Q: The target is a Nudix hydrolase domain-containing protein from Enterococcus.

Target sequence: MLNKKRVAGTVILTLHDGTKKFLLHKEGDNVKLLTVELSEEQTGLASALQLLKERVHLDVTTIELVELTSGYENNQKVPLFVFEMVEDEWSNQLPSEFHWGNTSSFQHTIQQFKIEGLPYF

Starting minibinder: MSIFFLASLLLYFFLRRLVEKAEGENEENVLVLRQLLNLFGKIRARFKEQFEQAKSEEEKRKVLRHFENAMEEMMFQMIKQIRKMDEEKNQ

The predicted pose of the binder on its target:
Amino acid sequence: MLNKKRVAGTVILTLHDGTKKFLLHKEGDNVKLLTVELSEEQTGLASALQLLKERVHLDVTTIELVELTSGYENNQKVPLFVFEMVEDEWSNQLPSEFHWGNTSSFQHTIQQFKIEGLPYF
Amino acid sequence: MSIFFLASLLLYFFLRRLVEKAEGENEENVLVLRQLLNLFGKIRARFKEQFEQAKSEEEKRKVLRHFENAMEEMMFQMIKQIRKMDEEKNQ
Repeated sequence: MLNKKRVAGTVILTLHDGTKKFLLHKEGDNVKLLTVELSEEQTGLASALQLLKERVHLDVTTIELVELTSGYENNQKVPLFVFEMVEDEWSNQLPSEFHWGNTSSFQHTIQQFKIEGLPYF
Repeated sequence: MSIFFLASLLLYFFLRRLVEKAEGENEENVLVLRQLLNLFGKIRARFKEQFEQAKSEEEKRKVLRHFENAMEEMMFQMIKQIRKMDEEKNQ
């Protein structure tokens, strides 16, 4: 089960004033995209939704998938799932390993993912 | 416009029918299919808009490549989801 392929993800949060924030994962001093290990029992999308529901504590019935693309990290192809949501009561109560980063922080994390084409975001 | 874009309309209706048939089944599976259906519509609409607004052949090629990559990944997710659901029914 170790060394399984993984997928990356983020959630675009629209605040009530229209400002956009991006879900990021803190690993020590590093900030990165969410990652989910693929299993034979679930699709990458199902695994990403389960992570958002169970570990990030978001209401996945109000979250919408808006971009599915791929990028390369260390010459490995990694699918990228991008969701969006609007600010709600759960979005203000993230567990400590997650936070809403601004556009600059997100752009720094995504730079390593050599994304092809013209992604939605 | 690529033949892949035109053929994708048939795939969209096929996926829509799958979501309709899945209503009342496992809620997790229905959620995944509904997310894919919604994404499919967005990808097609975004491609059409971007392709019409493209001002050069290079830009058109980039828009088309992005659409094809997105569709390929979405198709992979859709096929894998369908196989999972079929395996669950055969238990």

A: Every structure and binding outcome discussed here is computed, not measured.

Q: The first design changes the binder's Q to V at position 35, Q to F at 50 and R to K at 65. Q35, in helix 2, hydrogen-bonds to the backbone of target I63 and L65, while Q50 and R65 only graze target L118 and E116, respectively. What happens?

A: Predicted affinity falls sharply, and the model cannot place the binder reliably. Valine's side chain cannot make Q35's hydrogen bonds, a plausible cause, though the three changes are not separated.

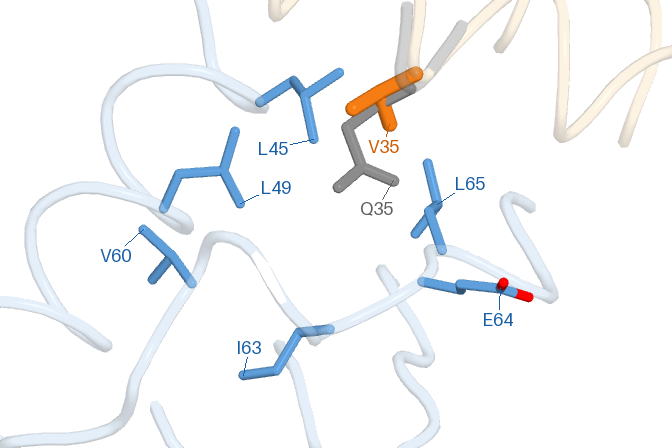
Q to V at binder position 35 near target I63 and L65, with the old side chain gray, the new one orange and target residues blue. Each close-up shows one of several predicted models, with close polar atoms joined by dashes; the text goes by what most predictions agree on, which may be fewer bonds.

Q: What about R to H at position 46, in helix 2? The arginine forms a salt bridge with target E67, hydrogen-bonds to the backbone of V66 and rests against Y120.

A: This is expected to be a much weaker binder, with no dependable docking. Histidine is shorter and mostly uncharged, so it probably cannot replace those polar links.

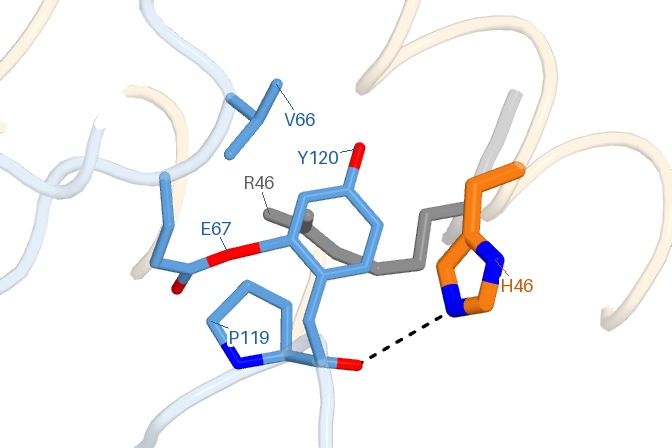
R to H at binder position 46, with target V66, E67 and Y120.

Q: And L to N at position 36, where helix 2 lies against target L45?

A: It is less likely to bind, by the model. Asparagine hardly reaches L45, and binder H66 loses touch with target L118 and P119, although binder E28 gains a salt bridge to target K53. A polar amide seems a poor partner for the hydrophobic L45.

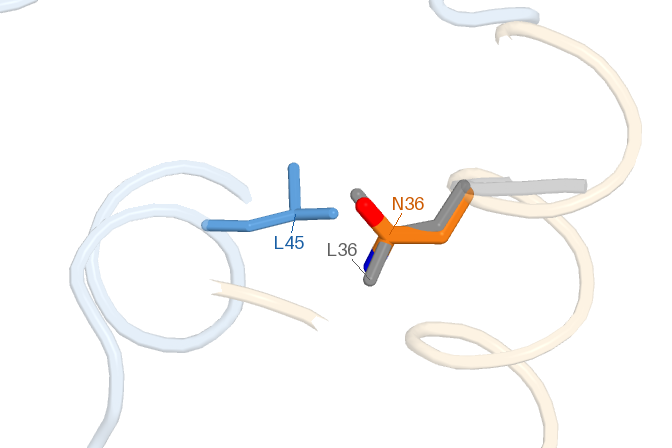
L to N at binder position 36, beside target L45.

Q: How does R to F at position 46 fare, replacing the arginine that holds target V66, E67 and Y120?

A: It is computed to be very unfavorable, and the binder's placement becomes uncertain. Phenylalanine offers neither a charge for E67 nor a hydrogen-bond donor for the V66 backbone, which likely explains it.

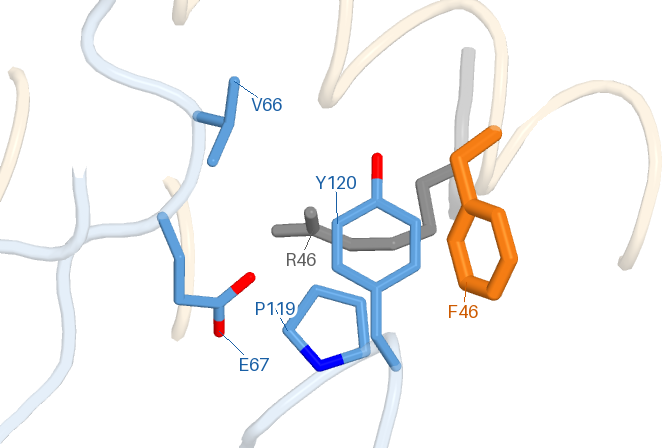
R to F at binder position 46, with target V66, E67 and Y120.

Q: Next is E to Q at position 28, a helix 2 residue with no lasting target contact in the parent.

A: Predicted affinity is essentially unchanged. Glutamine also stays clear of the target, so the charge seems to matter little here. Binder K62 now touches target L118, but the starting design remains the parent.

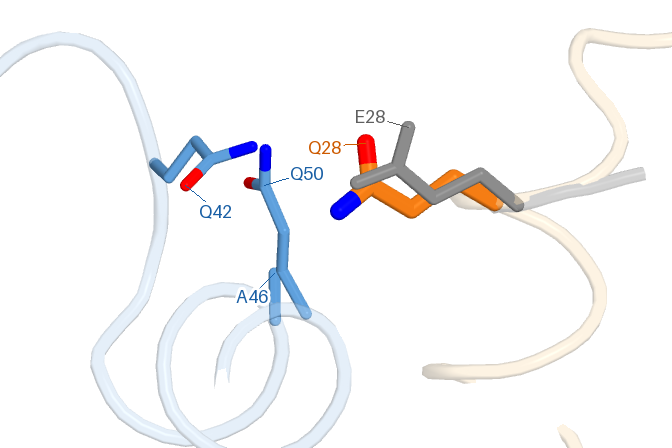
E to Q at binder position 28, with target Q42, A46 and Q50.

Q: Take three changes in helix 3: R to V at position 65, E to N at 73 and Q to L at 81. R65 skims target E116, E73 lies against target L68 and P79, and Q81 hydrogen-bonds to target T43.

A: Together they are computed to be unfavorable. V65 settles against E116. N73 keeps L68 and hydrogen-bonds to S70 and the T69 backbone, but leaves P79. L81 touches T43 without the hydrogen bond. The losses may outweigh the gains, but no single change can be blamed.

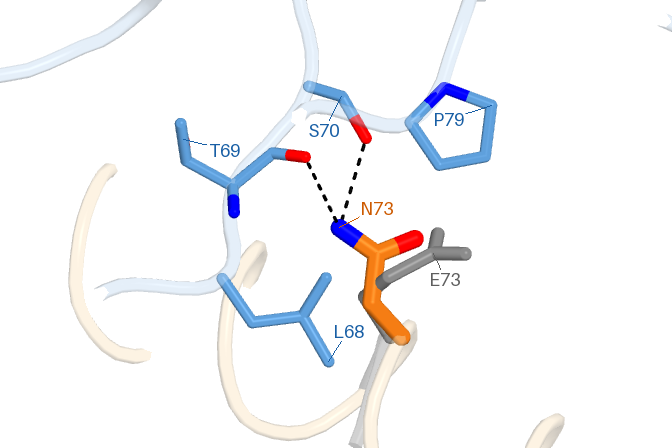
E to N at binder position 73, with target L68, T69, S70 and P79.

Q: What of L to V at position 31, M to F at 74 and K to R at 84? L31 sits against target L49, while M74 and K84 just brush target L68 and E41, respectively.

A: Predicted affinity falls. V31 loses L49, F74 still only brushes L68, and R84 hydrogen-bonds to the E41 backbone. Binder Q77 also loses its bond to the backbone of target L45. The shorter side chain at 31 may contribute, though it is not tested alone.

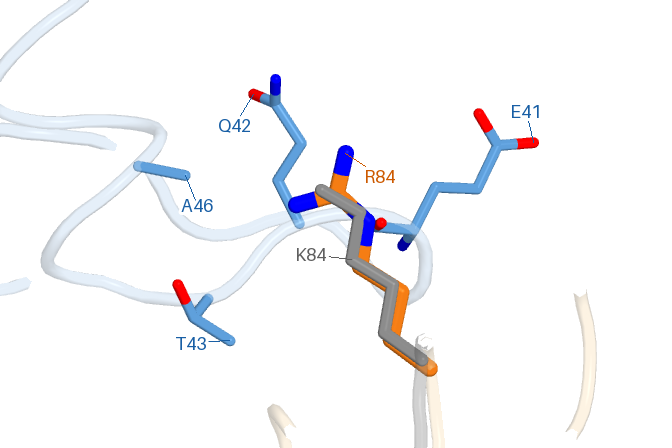
K to R at binder position 84, with target E41, Q42 and T43.

Q: Suppose L to V at position 31 and L to N at 36 join L to Y at 39. These leucines meet target L49, L45 and the strand from L65 to L68, respectively.

A: The design is far less likely to bind, by the model. V31 scarcely meets L49, N36 touches L45, and Y39 keeps the strand contacts while adding a hydrogen bond to the L68 backbone. Binder Q35 gains target L49, and binder K42 pairs with target E84. These contacts do not explain so large a drop, though the change at 36 is already unfavorable alone.

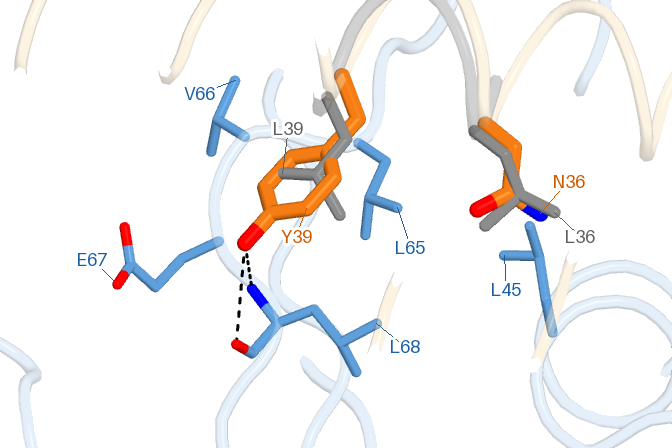
L to Y at binder position 39 and L to N at 36, with target L45 and L65 through L68.

Q: What does R to Y at position 46 do, in place of the arginine contacting target V66, E67 and Y120?

A: Predicted affinity drops steeply, and no trustworthy complex emerges. Tyrosine can donate a hydrogen bond, but presumably lacks the charge and flexibility to engage both E67 and the backbone.

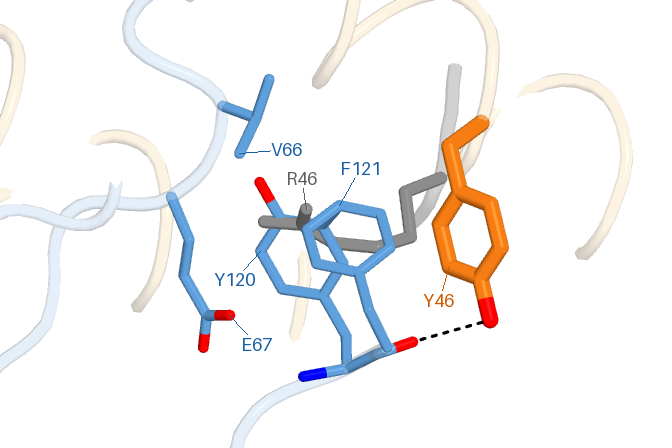
R to Y at binder position 46, with target V66, E67 and Y120.

Q: And E to M at position 73, where the glutamate lies against target L68 and P79?

A: This is expected to be a stronger binder, and it becomes the parent. Methionine keeps both contacts and extends to T69 and S70, likely suiting this largely nonpolar patch better than a charge does. Binder E28 pairs with target K53 and binder Q35 meets target E64, while binder H66 loses its hydrogen bond to target E67 and its contact with P119.

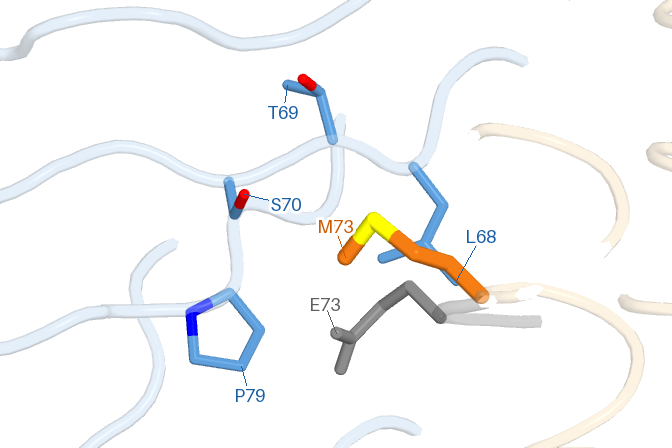
E to M at binder position 73, with target L68, T69, S70 and P79.

Q: In this parent, R46 keeps its links to target V66 and E67 and also hydrogen-bonds to Y120. How does R to H at position 46 fare here?

A: A much weaker binder is again expected, with no settled position on the target. M73 apparently cannot compensate for losing the arginine.

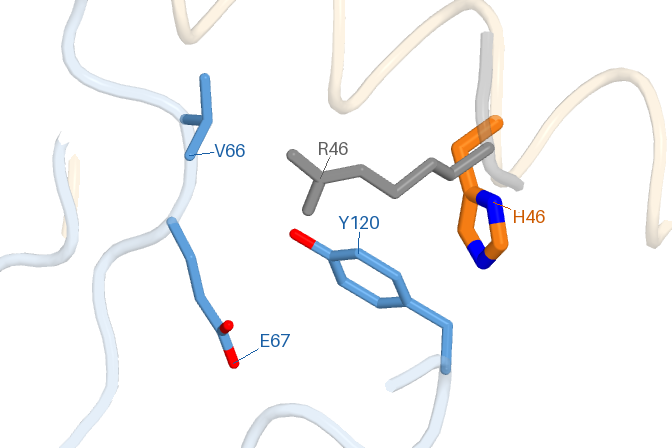
R to H at binder position 46, beside target V66, E67 and Y120.

Q: Consider L to H at position 36, M to Q at 74 and K to R at 84. L36 contacts target L45, M74 grazes target L68, and K84 touches target E41 and hydrogen-bonds to the E40 backbone.

A: The combination is computed to be strongly unfavorable, and the docking is unreliable. Making two hydrophobic positions polar may disturb the interface or the binder's fold, but the individual effects are unknown.

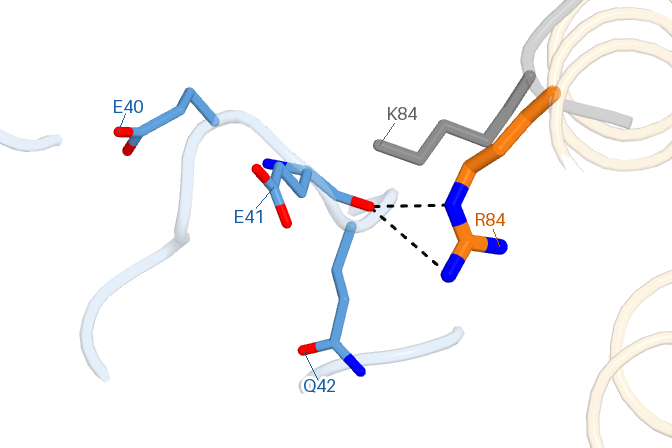
K to R at binder position 84, with target E40, E41 and Q42.

Q: What about K to I at position 84, replacing that lysine beside the target's E40 and E41 loop?

A: Predicted affinity rises, and this becomes the parent. Isoleucine rests against target Q42, and binder K80 gains hydrogen bonds to the backbone of target S39 and Q42. A compact nonpolar side chain may let this loop sit more snugly against helix 3.

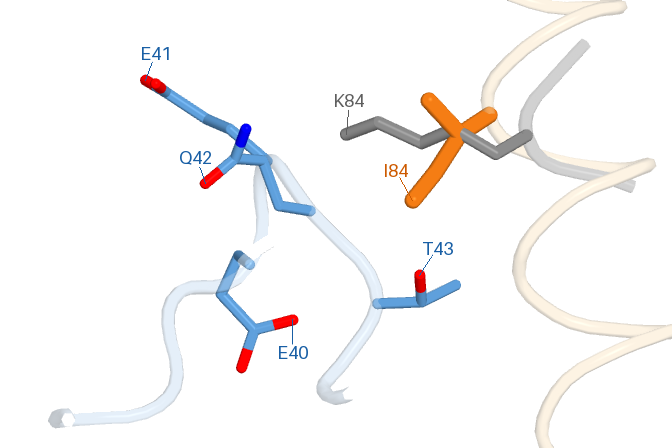
K to I at binder position 84, with target E40 through T43.

Q: Next is L to F at position 36, the leucine facing target L45.

A: The design is less likely to bind, by the model. Phenylalanine still touches L45, so the contacts give no clear reason. Since asparagine also fares worse, the site may need leucine's shape as well as its hydrophobicity.

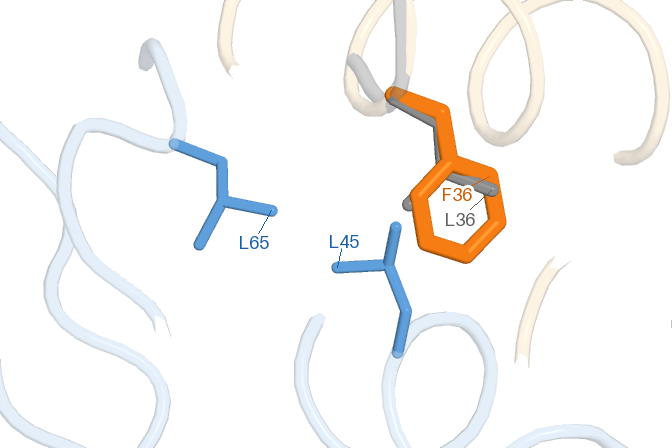
L to F at binder position 36, with target L45 and L65.

Q: And H to F at position 66, where helix 3 meets target G117 and L118?

A: The change is computed to be about neutral, and the parent stays. Phenylalanine makes the same contacts, suggesting that either ring can cover this loop.

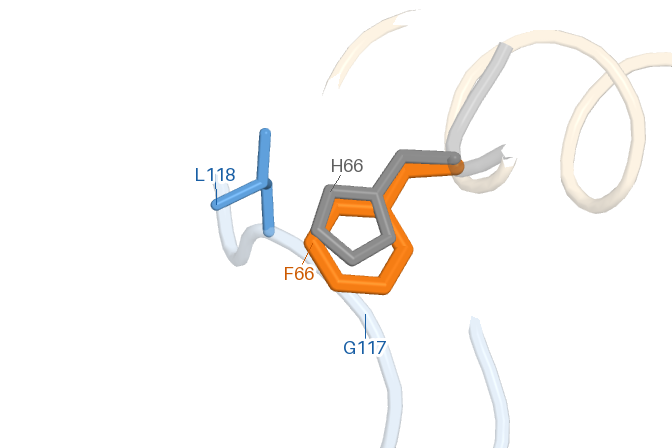
H to F at binder position 66, with target G117 and L118.

Q: Now take K to I at position 42, Q to R at 50 and Q to E at 77. K42 forms a salt bridge with target E64 and touches V66. Q50 has no stable contact. Q77 hydrogen-bonds to the backbone of target G44 and L45 and touches F81.

A: The result is expected to be a stronger binder, and all three changes carry forward. I42 lies against E64 and V66, R50 hydrogen-bonds to the backbone of target L118 and P119, and E77 keeps the glutamine's contacts while pressing against G44.

Binder N38 and H66 gain hydrogen bonds to target E64 and E67, respectively. Binder L31 leaves target L49 and V60, and binder K80 releases target S39. Arginine's reach may help, as may glutamate's charge near backbone amides at the start of a target helix, but the credit cannot be divided.

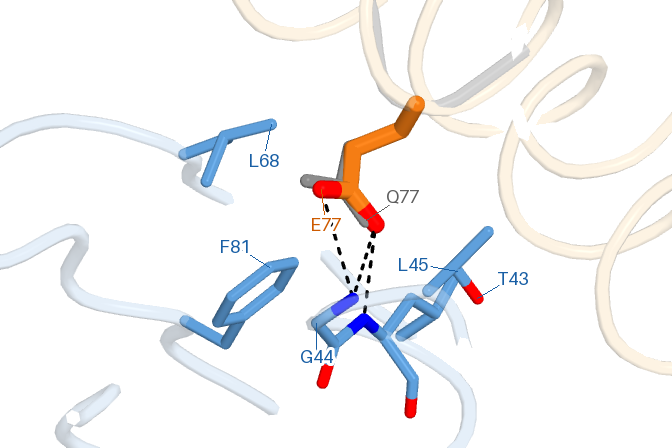
Q to E at binder position 77, with target G44, L45 and F81.

Q: What happens with R to W at position 46, where the arginine still engages target V66, E67 and Y120?

A: Predicted affinity falls, so the parent stays. Tryptophan makes no persistent target contact, and binder R50 loses its bonds to the backbone of target L118 and P119. Like the other rings, it apparently cannot substitute for a long, positively charged side chain.

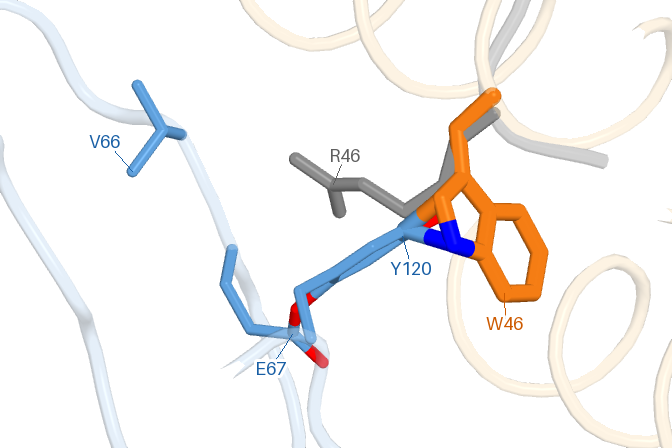
R to W at binder position 46, with target V66, E67 and Y120.

Q: Which design is best overall?

A: The one carrying I42, R50, M73, E77 and I84. It is expected to be a much stronger binder than the start, and its interface is predicted with confidence.

Final sequence: MSIFFLASLLLYFFLRRLVEKAEGENEENVLVLRQLLNLFGIIRARFKERFEQAKSEEEKRKVLRHFENAMEMMMFEMIKQIRIMDEEKNQ

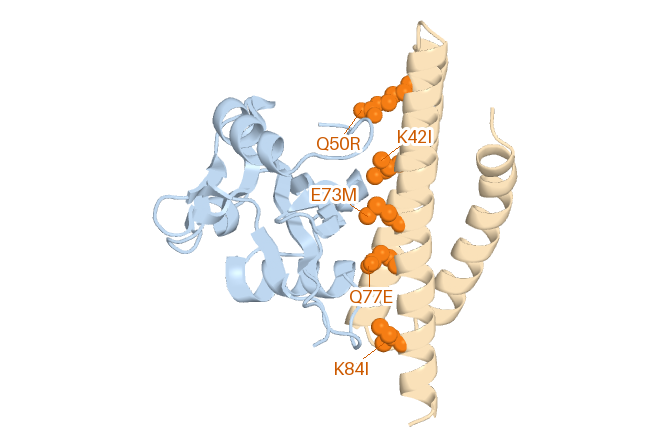
The final complex, with the target pale blue, the binder pale orange and side chains that differ from the start as orange spheres.

Q: What does this target want from a binder?

A: The predictions most clearly favor arginine at binder position 46, linking target E67, the V66 backbone and Y120. They also favor leucine at 36 against target L45, methionine at 73 over target L68 to S70 and P79, and isoleucine at 84 against target Q42. I42, R50 and E77 are favored as a group.

With less direct evidence, they support keeping binder Q35 for the backbone of target I63 and L65, binder L39 along the target strand, and binder Q81 for target T43. Position 66 tolerates histidine or phenylalanine, and 28 glutamate or glutamine.

The predictions argue against rings at 46, against asparagine or phenylalanine at 36, and against assuming that an added hydrogen bond makes a better design.